The binder covers an exposed strand of a tail protein from Thauera sp., along with the neighboring loops and a row of hydrophobic side chains.

Target sequence: MAEGDGLIYNILKGKLFQKQIDMENDTLKLALVTGYTPDIDTHVGYSDISGSELSGTGYTAGGAALANATVTIDTDNDKAYVDADNVTWAAIDAGTPSHAILYSDTATGKPLICYWELTTATNGGSYTLAFDSGGIIEAA

Starting minibinder: QSEKLTPEEYRALFEEYAAERGGRVIATEVRVADDDGNPIEFSATIEYDDGRRRQFVVVRARR

The binder has 63 residues, so any higher number belongs to the target; lower numbers are the binder's unless marked otherwise. Its third strand pairs with the target's backbone from S126 to D132, placing V57, V59 and A61 against the hydrophobic row, while E41 hydrogen-bonds to the loop at T119 and T120. All structures here are computer models, and all effects on binding are calculated from them rather than measured.

## Candidate 1

E41 bonds to T119 and T120, R54 bonds to the backbone of A90, and R60 grazes D132. What happens with E41→D, R54→E and R60→K?

Together they are predicted to destabilize the complex greatly, so the starting design remains the current lead. The binder shifts, and although K60 forms a salt bridge with D132 and E54 rests on S126, D41 has no lasting contact. Aspartate may be too short to reach the threonines.

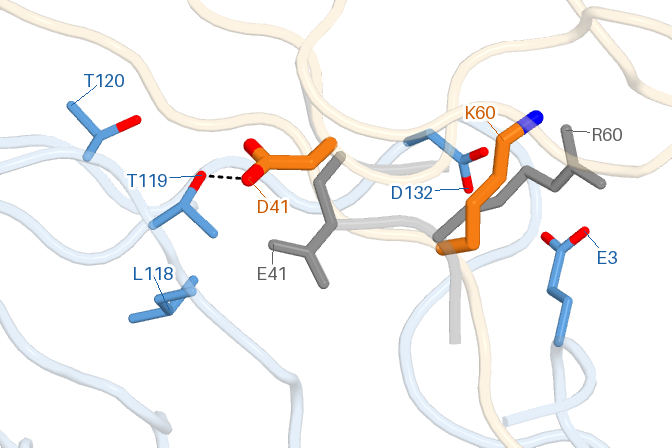
E41→D and R60→K near target T119, T120 and D132, with the old binder overlaid on the new pose, old side chains gray, new ones orange and target residues blue. These views use one predicted model apiece and draw its polar contacts as dashes; a bond that most other predictions lack is treated as absent in the text.

## Candidate 2

R31, on the binder's first strand, rests on T120, while Q55 bonds to N123 and pairs with the backbone of S126. How do R31→E and Q55→T fare?

The pair is predicted to boost binding, and this becomes the current lead. E31 still lies against T120, T55 makes backbone bonds with N123 and G125, and V32 and E41 gain contacts with T119 and L118, respectively. Threonine favors strands and may help the backbones align, though neither edit is tested alone.

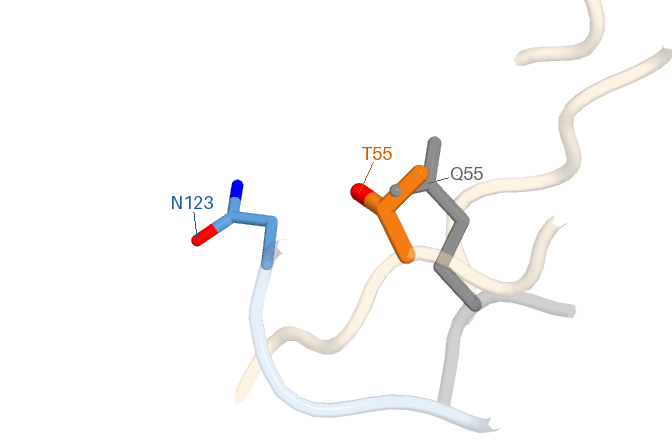
Q55→T beside target N123.

## Candidate 3

At the binder's two ends, Q1 brushes S133 and R63 lies across G135, I136 and I137. What follows from Q1→N and R63→E?

The calculation strongly disfavors them. N1 finds no stable partner, and in a shifted pose E63 pairs with the target's G4 and sits near E138. Repulsion between the two glutamates is a plausible cause.

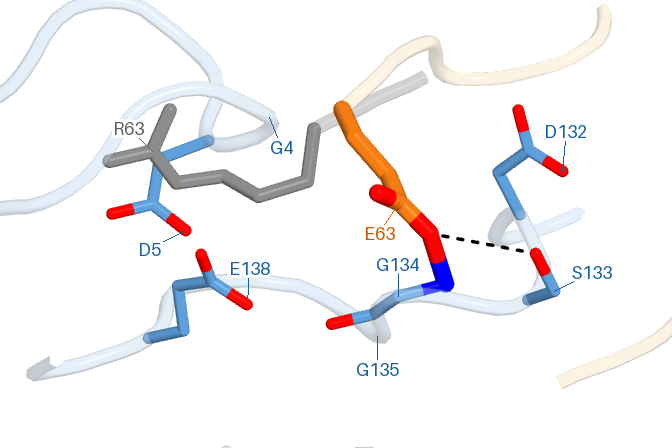
R63→E with target G4, G135 and E138.

## Candidate 4

T55 bonds to the loop at N123 and G125, and V59 nestles among L118, Y127 and L129. Do the larger side chains of T55→L and V59→Y help or hurt?

This candidate is expected to be a far weaker binder. It cannot be placed reliably on the target, so its contacts are unknown. Tyrosine may overfill the valine's space, although losing the threonine could also matter.

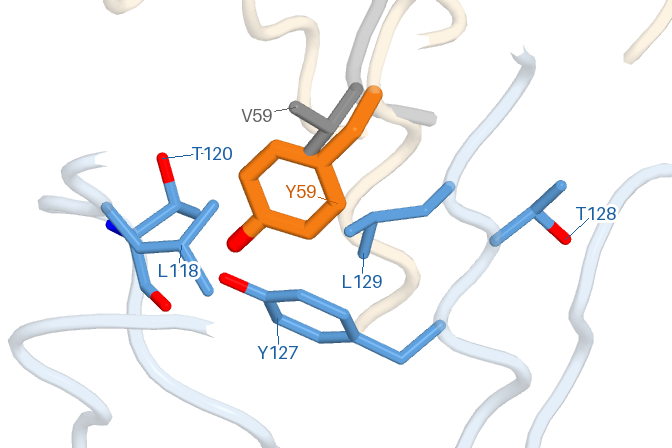
V59→Y overlaid on the earlier pose, among target L118, Y127 and L129.

## Candidate 5

E41 bonds to both the backbone and side chains of T119 and T120, whereas R60 only skims A130 and D132. What do E41→Q and R60→Y do?

They are predicted to diminish binding. Y60 gains a hydrogen bond to D132, and Q41 bonds to E117 and T119 but lets go of T120. A neutral amide probably suits this cluster of hydrogen-bond donors less well than a carboxylate does.

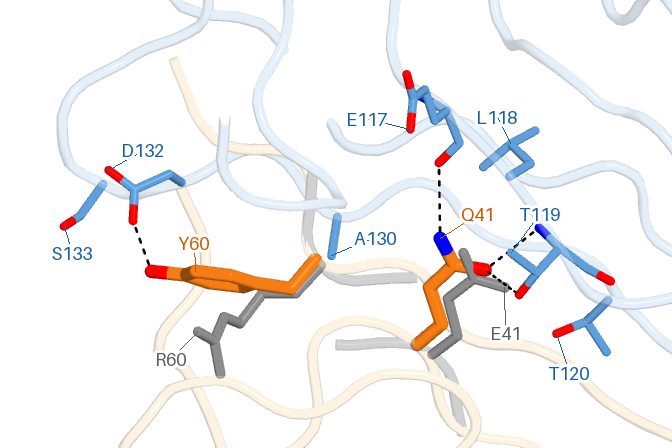
E41→Q and R60→Y with target E117, T119, T120 and D132.

## Candidate 6

V58 lightly meets T128, and A61 sits against W116 and F131 while its backbone pairs with A130 and D132. Where do V58→A and A61→E lead?

The edits are predicted to be highly deleterious, and no dependable binding arrangement emerges. Pressing a charge against aromatic rings is probably costly, and alanine at position 58 may also weaken the strand.

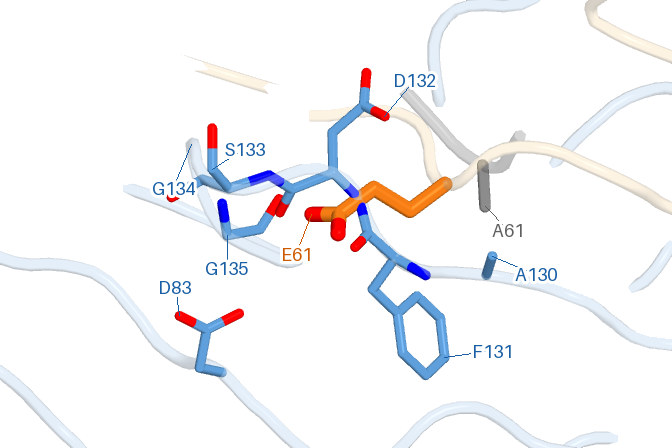
A61→E overlaid on the earlier pose, near target A130, F131 and D132.

## Candidate 7

Along the third strand, R54 touches G124, F56 covers G125 and S126, and R60 grazes A130 and D132. How does the complex respond to R54→S, F56→K and R60→H?

The trio is predicted to destabilize it severely. S54 bonds to S126, K56 reaches T128 and A130, and H60 meets W116 and D132. However, the binder moves and E41 loses contact with L118 and the T119 backbone, which may outweigh those gains.

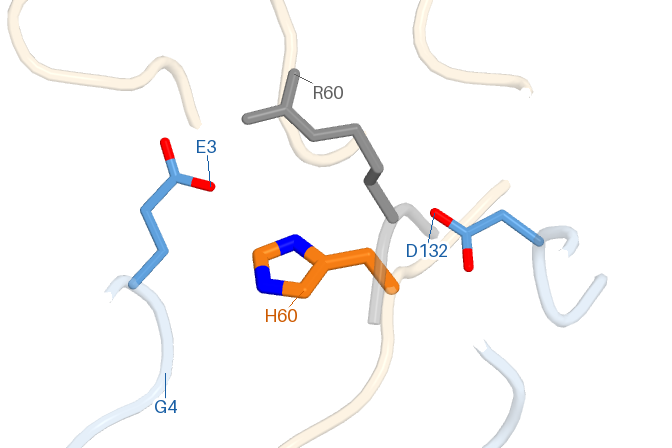
R60→H near target E3, G4 and D132, with the old binder overlaid on the new pose.

## Candidate 8

E31 touches T120, V32 touches T119, and E41 bonds to both. What comes of E31→D, V32→I and E41→K?

A much weaker binder is expected. D31 and I32 lose the threonines, K41 holds only T120, and T55 gives up its backbone bonds to N123 and G125. Lysine's charged tip cannot accept hydrogen bonds as glutamate does, which likely loosens the hold on this loop.

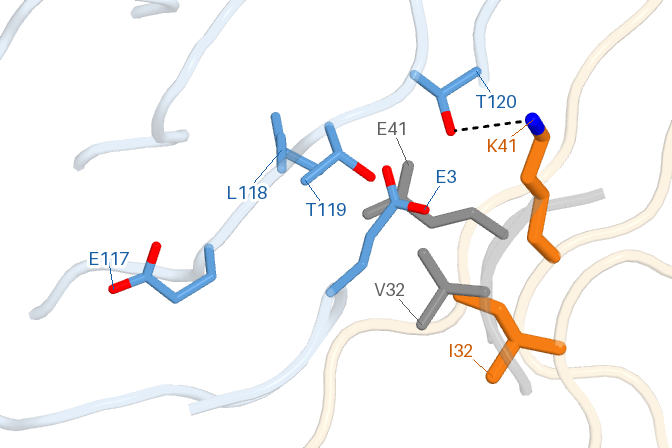
E41→K and V32→I with target E3, T119 and T120.

## Candidate 9

V59 contacts L118, Y127 and L129, R60 skims D132, and A61 faces W116 and F131. How are V59→F, R60→E and A61→T received?

They are heavily disfavored by the calculation, which yields no trustworthy pose. Extra bulk at positions 59 and 61 could pry the paired strands apart, and E60 could repel D132, but these effects cannot be separated.

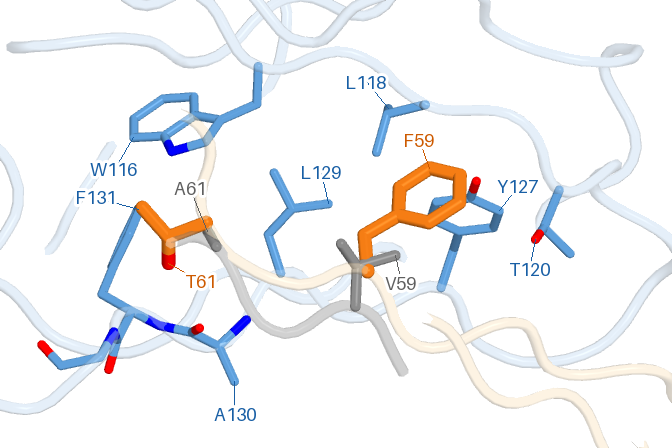
V59→F and A61→T overlaid on the earlier pose, with target W116, L118, Y127 and F131.

## Candidate 10

E41 engages L118, T119 and T120, and R63 rests on G135 through I137. What if E41→K and R63→D reverse both charges?

The reversals are predicted to diminish binding sharply, leaving the binder's placement uncertain. Position 41 presumably loses hydrogen bonds, while D63 may bring a negative charge close to E138.

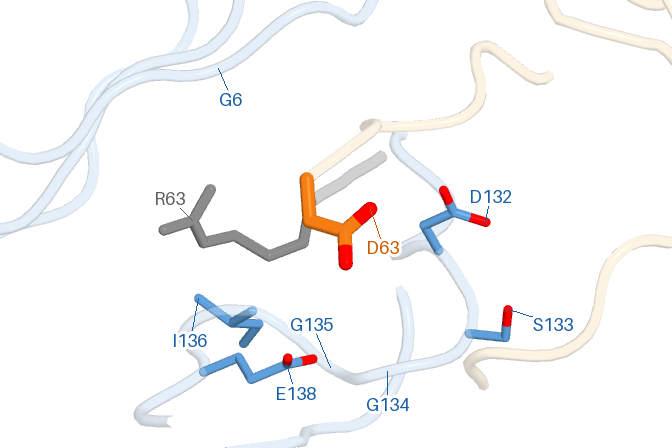
R63→D with target G135, I136 and E138.

## Candidate 11

In the binder's opening loop, S2 brushes S133 and E3 has no regular partner; farther along, F56 covers G125 and S126. What is the effect of S2→L, E3→N and F56→N?

The set is predicted to be beneficial and is carried forward as the current lead. N3 settles against A130, F131 and D132 and bonds to the F131 backbone, while N56 bonds to S126. L2 makes only glancing contacts. The asparagines seem the likeliest contributors, since small amides suit exposed backbone and hydroxyl groups, but no edit is isolated.

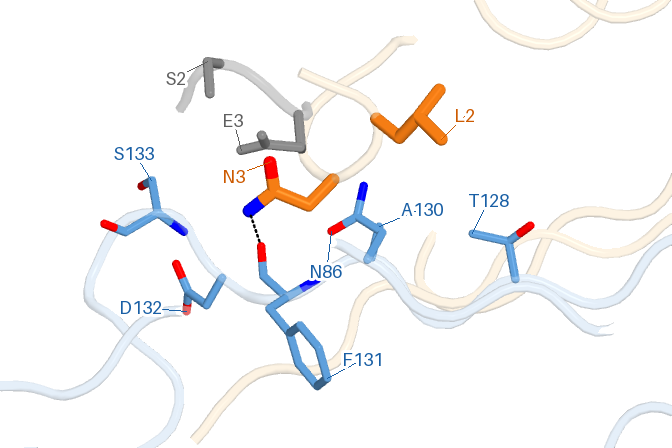
Binder edits E3→N and S2→L near target N86, A130, F131 and D132.

## Candidate 12

L2 grazes N86, T128 and A130, and A61 contacts W116, L129 and F131. In the current lead, R63 bonds to the G134 backbone and forms a salt bridge with E138. How do L2→Q, A61→V and R63→Y compare?

They are predicted to destabilize the complex markedly. Q2 has no lasting contact, and V61 keeps the alanine's partners, although V59 loses L129. Y63 lies against the target's I8, I137 and E138 without either of the arginine's polar bonds, a likely source of the penalty.

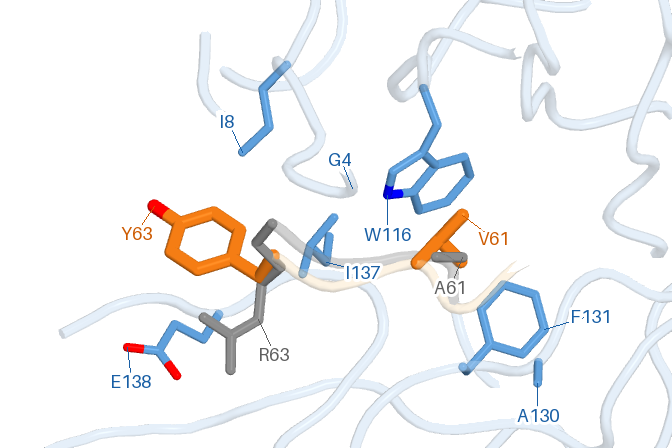
R63→Y and A61→V with target I8, W116, F131 and E138.

## Candidate 13

R54 touches G124, R60 hardly reaches A130, and R63 spans G134, I136, I137 and E138. What happens when R54→Q, R60→K and R63→A replace these arginines?

The result is expected to be a far weaker binder. Q54 adds a bond to G124 and K60 stays peripheral, but A63 scarcely reaches the target. Losing the long side chain and its salt bridge is the most plausible explanation.

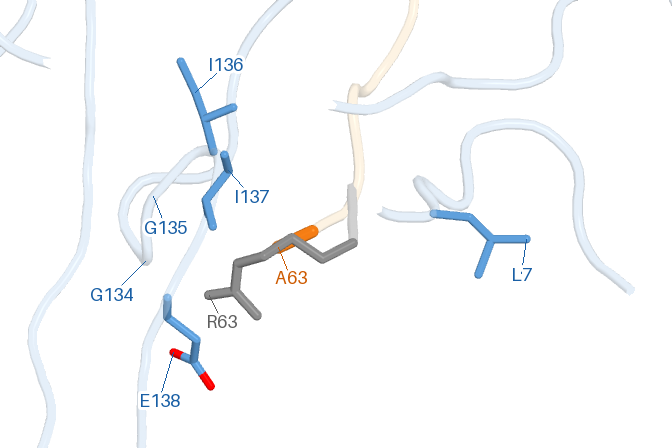
R63→A beside target G134, I136, I137 and E138.

## Candidate 14

V32 rests on T119, E41 bonds to both threonines, and V57 lies against T120 and Y127. Which way do V32→L, E41→A and V57→Q move the prediction?

The calculation disfavors them by a wide margin. Q57 bonds to A121 and N123 but leaves Y127, L32 and A41 make only faint contacts, and N3 loses A130 and F131. The new hydrogen bonds apparently cannot make up for these losses.

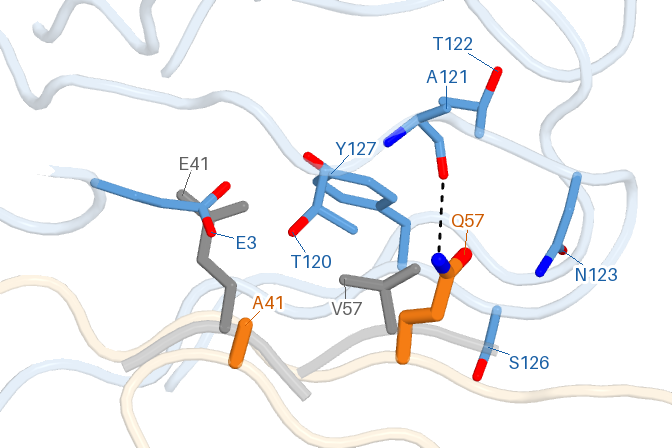
V57→Q and E41→A with target T120, A121, N123 and Y127.

## Candidate 15

E31 touches T120, E41 holds T119 and T120, and V59 fits among L118, Y127 and L129. What about E31→K, E41→K and V59→L?

This combination is predicted to be strongly deleterious. K31 loses steady contact, and K41 retains only T120. L59 keeps the backbone pairing and Y127 but trades L118 and L129 for T120. Both the missing carboxylate at position 41 and the altered hydrophobic fit may contribute.

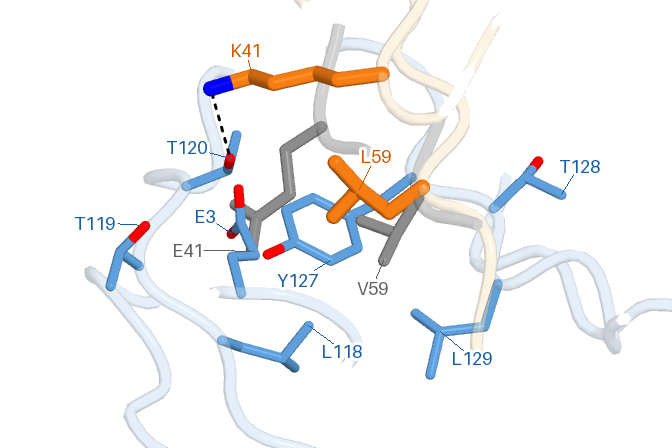
V59→L and E41→K with target L118, T120, Y127 and L129.

## Candidate 16

L2 sits loosely near N86, T128 and A130, while E31 touches T120 and V32 touches T119. What do L2→S, E31→R and V32→R bring?

They are predicted to be roughly neutral, and the current lead is kept. S2 brushes S133, R31 bonds to both threonines, and R32 bonds to the E117 backbone. Meanwhile, N3 no longer lies against A130 and F131, so gains and losses may cancel.

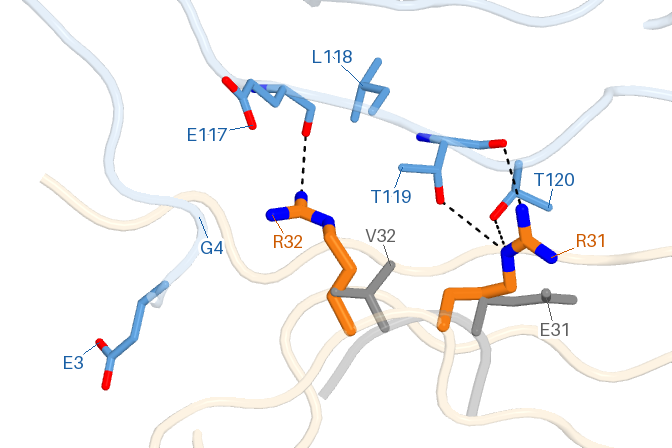
V32→R and E31→R near target E117, T119 and T120.

## Candidate 17

E41 bonds to T119 and T120, and R62 makes a salt bridge with the target's E3 and a backbone hydrogen bond to W116. How do E41→F and R62→E turn out?

They are predicted to diminish binding greatly, and the model settles on no reliable pose. Phenylalanine cannot supply the glutamate's hydrogen bonds, and E62 may be repelled by the target's acidic N-terminal segment.

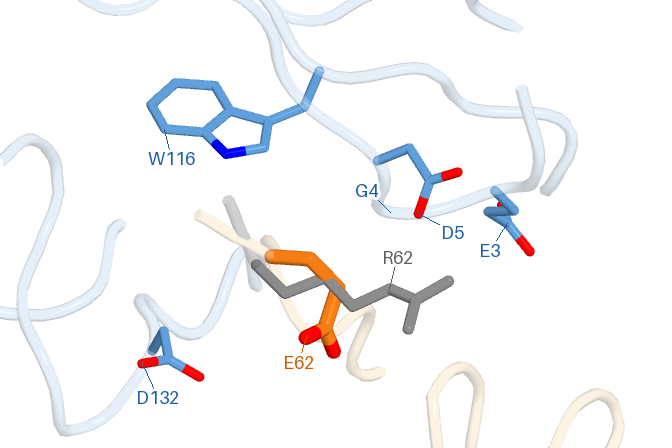
R62→E with target E3, D5 and W116.

## What this target wants

The best design overall is candidate 11, which carries S2→L, E3→N, R31→E, Q55→T and F56→N. It is predicted to bind more strongly than the starting design, with a confidently modelled interface.

Final sequence: QLNKLTPEEYRALFEEYAAERGGRVIATEVEVADDDGNPIEFSATIEYDDGRRRTNVVVRARR

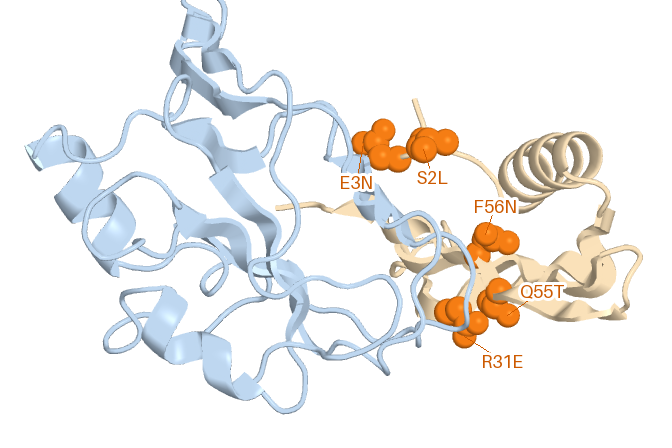
The final complex, with the target pale blue, the binder pale orange and the side chains that differ from the start as orange spheres.

The predictions favor a binder strand that pairs with the target's backbone from N123 to D132 and presents compact hydrophobic side chains: V57 against Y127, V59 against L118 and L129, and A61 against W116 and F131. Every candidate with a larger or more polar residue at these positions is disfavored, though each also carries other edits.

Two charged residues flank this strand. The calculations prefer glutamate at position 41, accepting hydrogen bonds from T119 and T120, and arginine at position 63, lying along I136 and I137 to reach E138. No candidate that replaces either matches the design it comes from.

Around this core, the predictions favor small polar residues that meet exposed backbone, as N3, T55 and N56 do, while positions 2, 31 and 32 appear more tolerant. They argue against acids at positions 62 and 63, crowding at positions 59 and 61, and trading the hydrogen bonds of E41 for contacts at the rim.